Reading an antibody interface against a copper chaperone

Our target is a copper chaperone from Dermatophilus congolensis, possibly a single domain of it.

Target sequence: MNTTDITISGMTCGHCTSAVTSELLEVENISGVDIVLVAGGDSSVKITHEGSLDEGAVRAAVAEAGDYSVSF

The binder is an antibody Fv with a heavy chain (HC) and a light chain (LC), each numbered sequentially from its first residue.

Starting design: VH: QVHLVQSGAEVKEPGSSVTVSCKASGGISSNSAISWVRQAPGQGLEWMGGIMLIDGTATSAQRFQGRVTFTADESTTTVYMDLSSLRSDDTAVYYCARSFGFRDVDLGKIYSTPFHSWGQGTLVTVSS VL: EIVMTQSPATLSLSSGERATLSCRASRSDDNFLAWYQQKPGQAPRLLIYDASNRKTGFSARFAGSGSGTEFTLTISSLQSEDSAIYYCQQQNIDTPSTFGQGTKVEIK

Backbone model:
Amino acid sequence: MNTTDITISGMTCGHCTSAVTSELLEVENISGVDIVLVAGGDSSVKITHEGSLDEGAVRAAVAEAGDYSVSF
Amino acid sequence: QVHLVQSGAEVKEPGSSVTVSCKASGGISSNSAISWVRQAPGQGLEWMGGIMLIDGTATSAQRFQGRVTFTADESTTTVYMDLSSLRSDDTAVYYCARSFGFRDVDLGKIYSTPFHSWGQGTLVTVSS
Amino acid sequence: EIVMTQSPATLSLSSGERATLSCRASRSDDNFLAWYQQKPGQAPRLLIYDASNRKTGFSARFAGSGSGTEFTLTISSLQSEDSAIYYCQQQNIDTPSTFGQGTKVEIK
């Protein structure tokens, strides 16, 4: 198991973080998502996964949840 | 992908206790919680409580307080539900289900996701 | 405690018809509303999260909507594989997780 830390900007509430978590869990090799929400700012996100993390799949999953910025 | 595998069916006498195990595979993050939900024959789903894996903090529904205990073994990624003082209306299928907690720093609150993964269920029959 | 009330208890329809399932919360508390599908002998599967977001693996025929105290699950063209019991569930920061009593959907 590996972990990757990313930043997601623009989330404002628990509905945002729940949606992002749910969409990231749709990515096949992701098994965990831990978000510390900073409303309206840069929220830290820890992704637990097997093997390498597909940056494109992560960006696509976040885009399904809302219009947020992702930094790797 | 997390798979939850539960222990096998049990037949118990009234007044006894049962332990149902739930083993998680495929990796567990520190913010994972395992909840227990039961379903009596022909009935709906009833949330019993759950446990956070990081620190073993457990919460039980009021109607089960004093009878149910949740524990976790981090080394095996296994959660246990112990239900004591069994009676015939405890006959049910018992499910474990995984959710994720996340913290809103500004509000000082912890939220939970819905149940993304479910175990296969464990039938506990309490003879009359 | 938030009581979740589902209606109807049973919905019997012909294949291809539109199914509409209702779920009411006893109060509006910014709920995280989910829907689950349960087929006989199986565990529930998460179908809809946060009222309207469909989980991957379910047909676009499933749609969730609603807010506040009133929520709806719609199946736009009922297929035989959609026969199941559907449960709504609320989660809130300060209340126990609660489920509706279920709506059984069956094909005539």

The starting design has no convincing placement on the target. Every structure and outcome here is computed rather than measured. Each variant is built on the best design so far, the incumbent, and compared with it. Binder residues carry HC or LC; all others belong to the target.

We begin with HC F102, an aromatic residue in CDR-H3 with no contacts we can yet trust. Could HC F102→N boost predicted binding?

Result: Yes, greatly, and this variant becomes the incumbent. A definite pose appears, in which the asparagine hydrogen-bonds to target T21 and the backbone of I35 and packs against I35. A compact amide probably suits this spot because it can link the target's helix and strand.

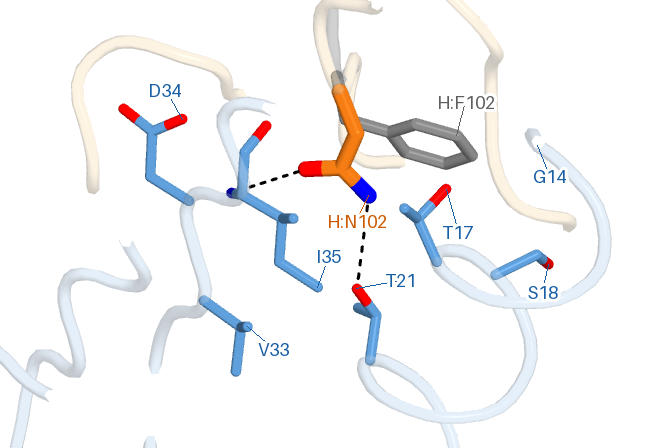
HC F102→N near target T21 and I35, with the old side chain gray, the new one orange and target residues blue. In every panel, a dashed line is a polar contact in that particular model; the text follows the consensus of the predictions, so the two can differ.

In the same loop, HC F100 rests against target T21, L25 and G32, and HC Y111 against G14. Does HC F100→L/Y111→R make a better binder in the model?

Result: Yes, it does, and both changes are carried forward. The leucine touches only L25, and the arginine finds no stable partner. Elsewhere, HC Q1 and HC G27 gain backbone hydrogen bonds to target I30 and S31, while a few helix contacts go. Shedding two rings may let the binder settle differently, but we cannot credit either change alone.

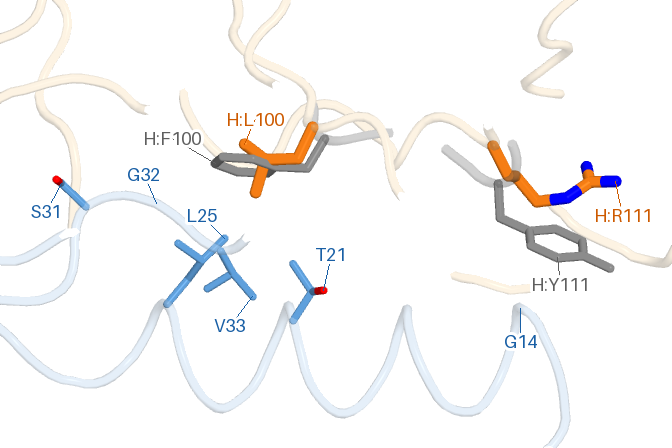
HC F100→L/Y111→R with target G14, T21, L25 and G32.

HC R103 pairs its backbone with those of target I35 and L37. Is predicted binding preserved in the HC R103→N variant?

Result: No, it is sharply reduced. The asparagine keeps both bonds and packs on V36, but LC Y49 and LC D50 lose target S18 as contacts shift elsewhere. The local contacts do not explain the drop.

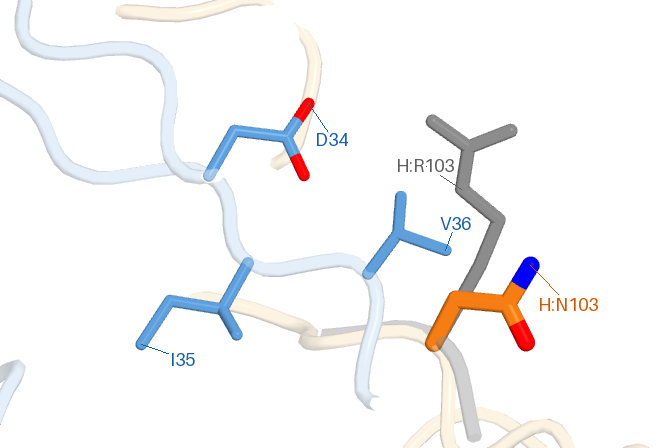
HC R103→N beside target D34, I35 and V36.

HC H116 lies against target S22 and L25. LC D50, in CDR-L2, hydrogen-bonds to H15 and S18 and packs on H15. What is the predicted consequence of HC H116→S/LC D50→S?

Result: Much weaker binding, with no reliable pose. Serine may be too short to maintain these helix contacts, though either change could be responsible.

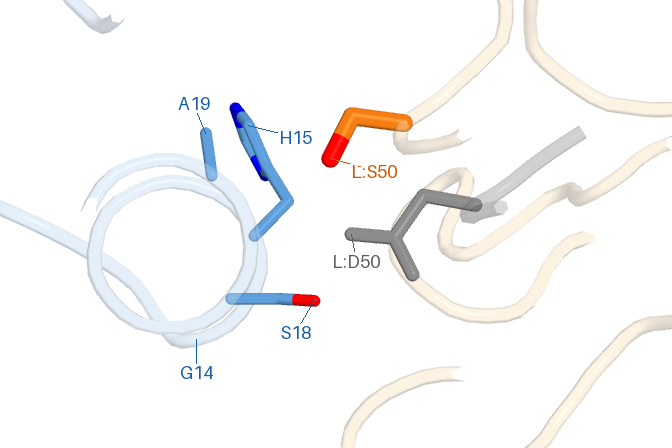
LC D50→S with target G14, H15, S18 and A19.

Return to HC N102, which links target T21 and I35. Could HC N102→S raise the modelled affinity?

Result: No, it likely lowers it a great deal. Serine still packs on I35 and bonds to T17, but the hydrogen bonds to T21 and the I35 backbone are gone. Polarity alone seems insufficient: the site appears to need the amide's reach and its ability to both donate and accept.

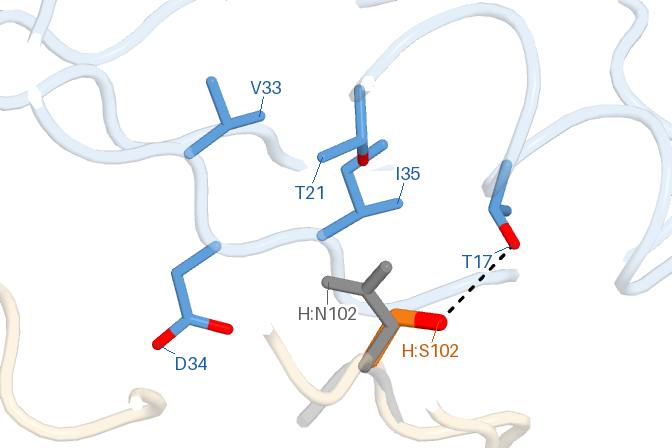
HC N102→S among target T17, T21 and I35.

Further along CDR-H3, HC D106 hydrogen-bonds to the backbone of target A39. Does HC D106→W give a better predicted binder?

Result: No, a far worse one, which the model cannot place with confidence. Tryptophan cannot accept a hydrogen bond as aspartate does, and its bulk may crowd this target loop.

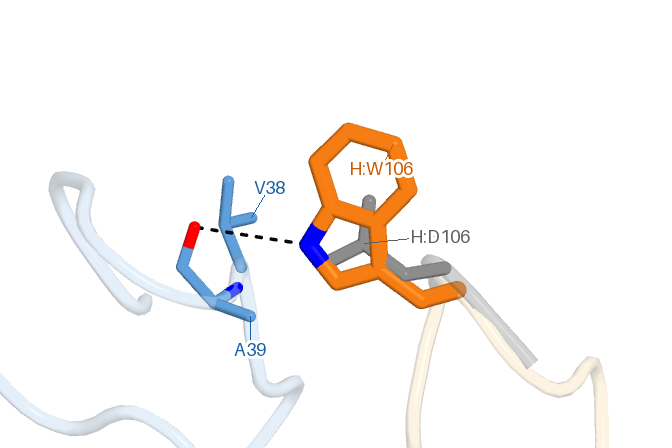
HC D106→W next to target V38 and A39.

In CDR-H1, HC S29 only grazes target G32, V33 and T48. Is modelled binding preserved with HC S29→A?

Result: Preserved and improved, so this is our new incumbent. Alanine packs on G32, although HC Q1 loses a backbone bond to target E28. Glycine leaves the strand's surface open, and a methyl group can probably cover it without the cost of burying an unpaired hydroxyl.

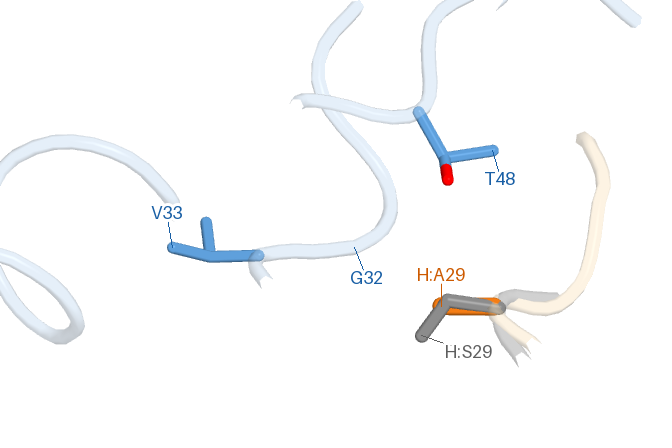
HC S29→A facing target G32, V33 and T48.

HC N102 still bonds to target T21 and the I35 backbone. What does HC N102→Y do to predicted binding?

Result: It weakens it severely, and no dependable pose remains. As with the original phenylalanine, a ring seems too large for this position, and adding a hydroxyl does not replace the amide.

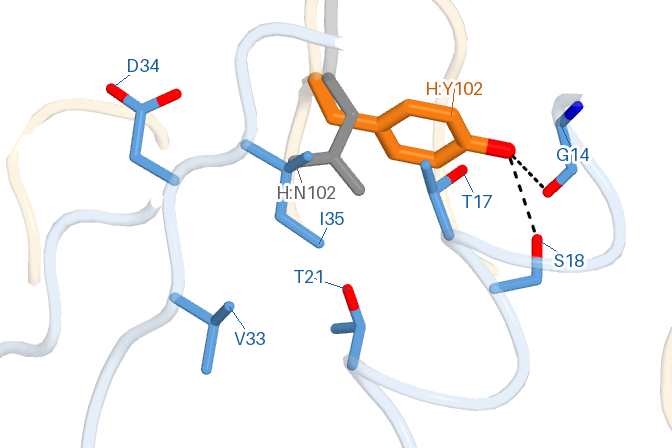
HC N102→Y with target T17, S18, T21 and I35.

HC N31, in CDR-H1, hydrogen-bonds to the backbone of target V33 and leans on D34. Could HC N31→T strengthen computed binding?

Result: No, it likely weakens it greatly; the binder has no settled position. Threonine is polar too, but its shorter, branched side chain may not reach the V33 backbone.

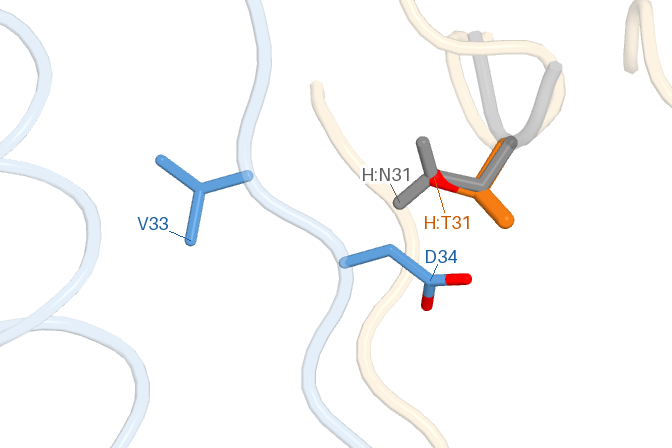
HC N31→T beside target V33 and D34.

Nearby, the backbone of HC G27 hydrogen-bonds to target S31. Does HC G27→V improve the binder in the model?

Result: No, it makes it much worse. Valine touches target M1, but the S31 bond disappears, as does the bond from LC K55 to target S22. The loop may depend on a backbone shape that glycine adopts easily and valine resists.

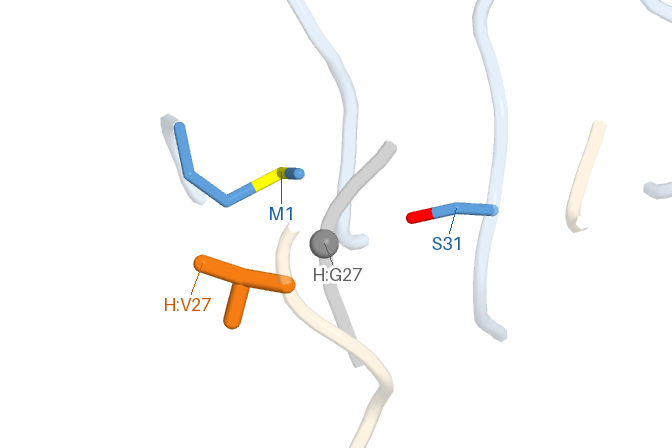
HC G27→V with target M1 and S31.

Its neighbor, HC I28, makes no consistent contact with the target. Does predicted binding survive HC I28→L?

Result: Yes, it is essentially preserved, and the incumbent stays. Leucine just brushes target M1. Exchanging similar hydrophobic side chains probably matters little at the interface's edge.

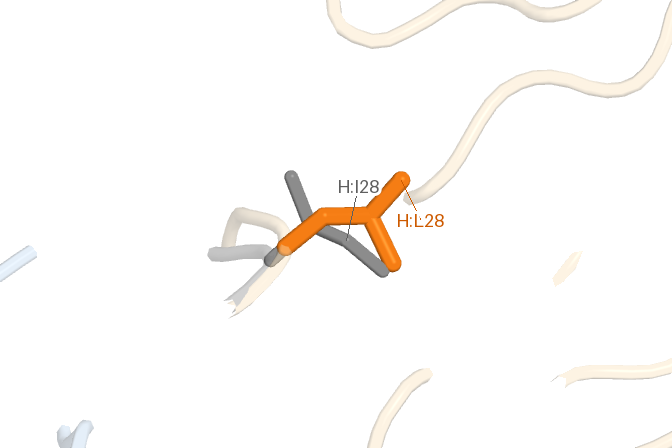
HC I28→L, with no target residue close enough to draw.

At the base of CDR-H3, HC R98 hydrogen-bonds to the backbone of target S31. What follows for modelled binding from HC R98→W?

Result: A large loss, with no trustworthy pose. A rigid indole probably cannot deliver a hydrogen-bond donor where the long, flexible arginine does.

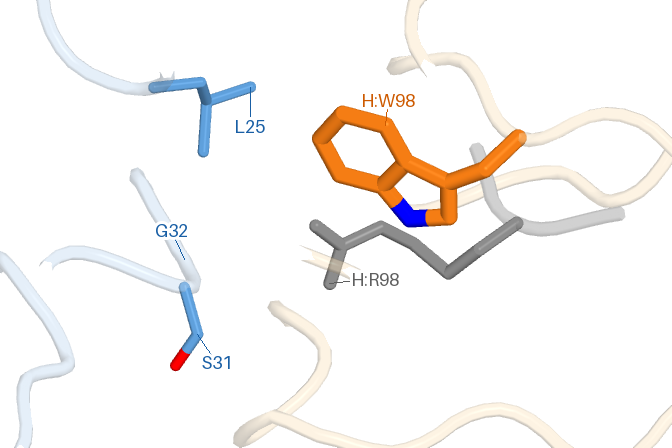
HC R98→W near target L25, S31 and G32.

HC A29 sits on target G32, and HC N102 bridges T21 and I35. Could HC A29→S/N102→Y boost predicted affinity?

Result: No, it likely cuts it sharply, and the pose becomes uncertain. Tyrosine did the same alone, so it is enough to explain the loss; restoring the serine offers no rescue.

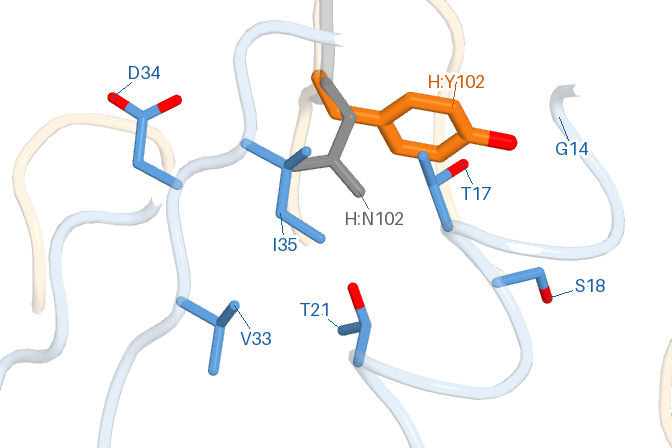
The HC N102→Y change of this pair, with target T21, V33 and I35.

Take HC A29 by itself, packed on target G32. Does HC A29→Q make a better binder by prediction?

Result: No, a much worse one. Glutamine packs on G32, V33 and T48 and hydrogen-bonds to T48 and the V33 backbone. Yet HC V105 loses its packing on target L37, and LC D30 and LC K55 lose bonds to the helix. The longer side chain may shift the whole binder, so extra local contacts need not mean a better interface.

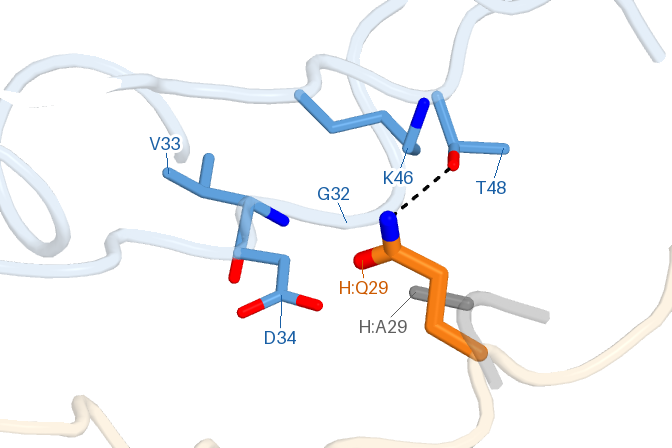
HC A29→Q with target G32, V33 and T48.

HC V105 packs on target L37 and pairs with its backbone. LC K55 hydrogen-bonds to S22 and forms a salt bridge with E26. Is computed binding preserved in HC V105→A/LC K55→M?

Result: No, it is greatly reduced, and no clear pose emerges. Alanine offers less hydrophobic surface and methionine cannot make the salt bridge, but we cannot separate the two effects.

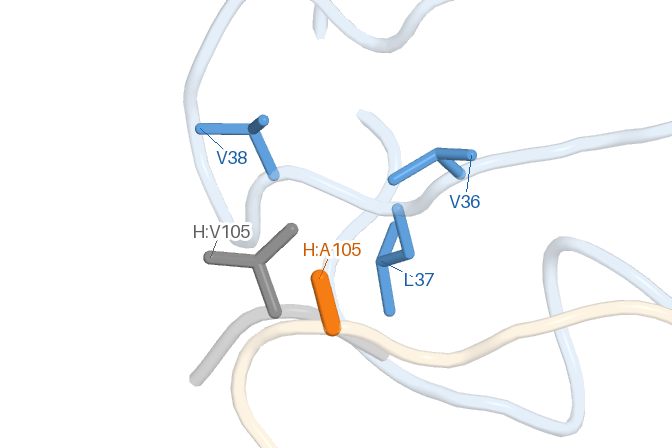
HC V105→A alongside target V36, L37 and V38.

HC A29 still rests its methyl on target G32. What is the expected effect of HC A29→G on binding?

Result: A steep decline. Glycine only skims target T48, and the light chain loses contacts with S18 and S22. With serine and glutamine also trailing alanine, the position seems to want a small nonpolar side chain that fills the space without overfilling it.

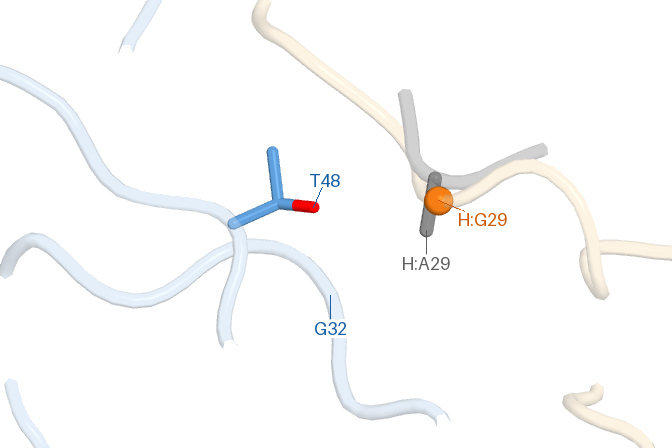
HC A29→G opposite target G32 and T48.

HC N31 holds the target's V33 backbone and touches D34, while the framework residue LC Y49 lies across S18, A19 and S22. Could HC N31→K/LC Y49→E increase predicted binding?

Result: No, it likely falls a long way, leaving no credible pose. Lysine may miss the amide's backbone bond, as threonine seemed to, and glutamate replaces a broad packing surface with a charge. Either could account for the loss.

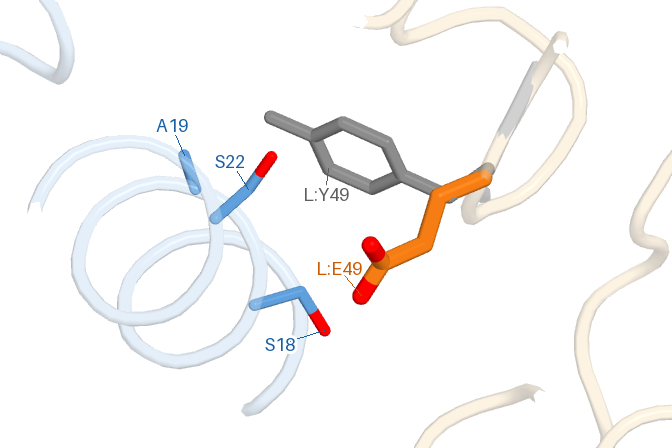
LC Y49→E, laid onto the earlier design's pose, with target S18, A19 and S22.

HC D106 retains its bond to the backbone of target A39. Does HC D106→G make a better modelled binder?

Result: No, a worse one, though the drop is smaller than with tryptophan. Glycine makes no lasting target contact. Together the two variants suggest that the hydrogen bond helps and that bulk adds a further penalty.

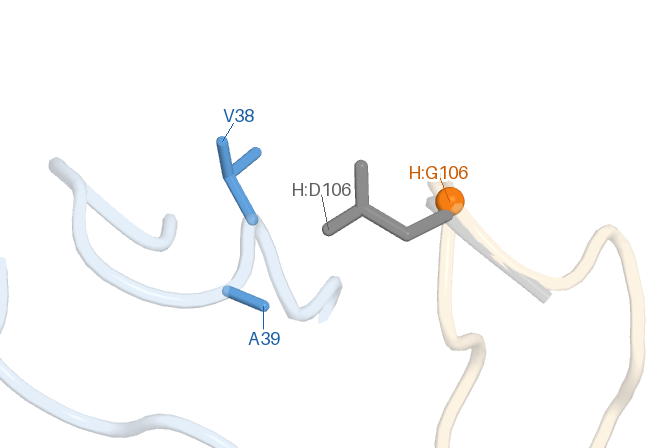
HC D106→G next to target V38 and A39.

The best design overall is therefore the incumbent carrying HC S29→A/F100→L/F102→N/Y111→R. It is predicted to bind far better than the start and has a confidently modelled interface.

Final design: VH: QVHLVQSGAEVKEPGSSVTVSCKASGGIASNSAISWVRQAPGQGLEWMGGIMLIDGTATSAQRFQGRVTFTADESTTTVYMDLSSLRSDDTAVYYCARSLGNRDVDLGKIRSTPFHSWGQGTLVTVSS VL: EIVMTQSPATLSLSSGERATLSCRASRSDDNFLAWYQQKPGQAPRLLIYDASNRKTGFSARFAGSGSGTEFTLTISSLQSEDSAIYYCQQQNIDTPSTFGQGTKVEIK

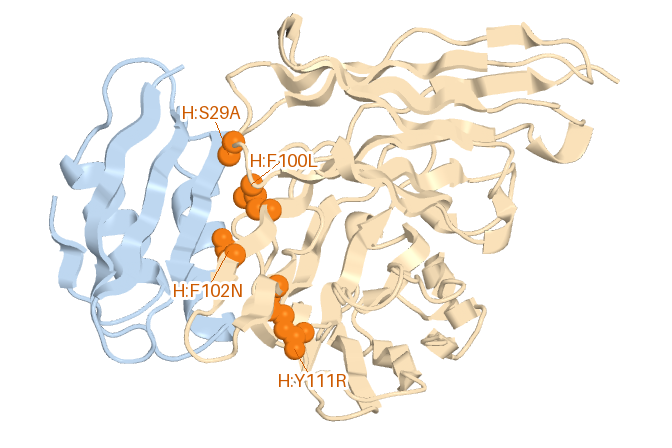
The whole final complex, with the target pale blue, the binder pale orange and side chains that differ from the start as orange spheres.

So what does this target want? The predictions favor a binder that follows its exposed strand with hydrogen bonds, many to the backbone. HC G27 and HC R98 meet target S31, HC N31 meets V33, HC R103 and HC V105 pair with I35 and L37, and HC D106 reaches A39 just beyond. The clearest preferences are asparagine at HC 102, bridging target T21 and I35, and alanine at HC 29, over G32. The other strand-facing residues are best kept, including the arginine at HC 103, whose advantage remains unexplained.

On the helix, the favored design offers aromatic packing from LC Y49 and HC H116, hydrogen bonds from LC D50, and the positive charge of LC K55 against target E26. These were changed only in pairs, so their individual worth is uncertain, as is that of HC V105, HC L100 and HC R111.

The predictions argue against large rings at HC 98, 102 and 106, branched replacements at HC 27 and 31, shortening HC 102 or 106, and going larger or smaller than alanine at HC 29. They favor side chains sized to their site over those that simply add contacts.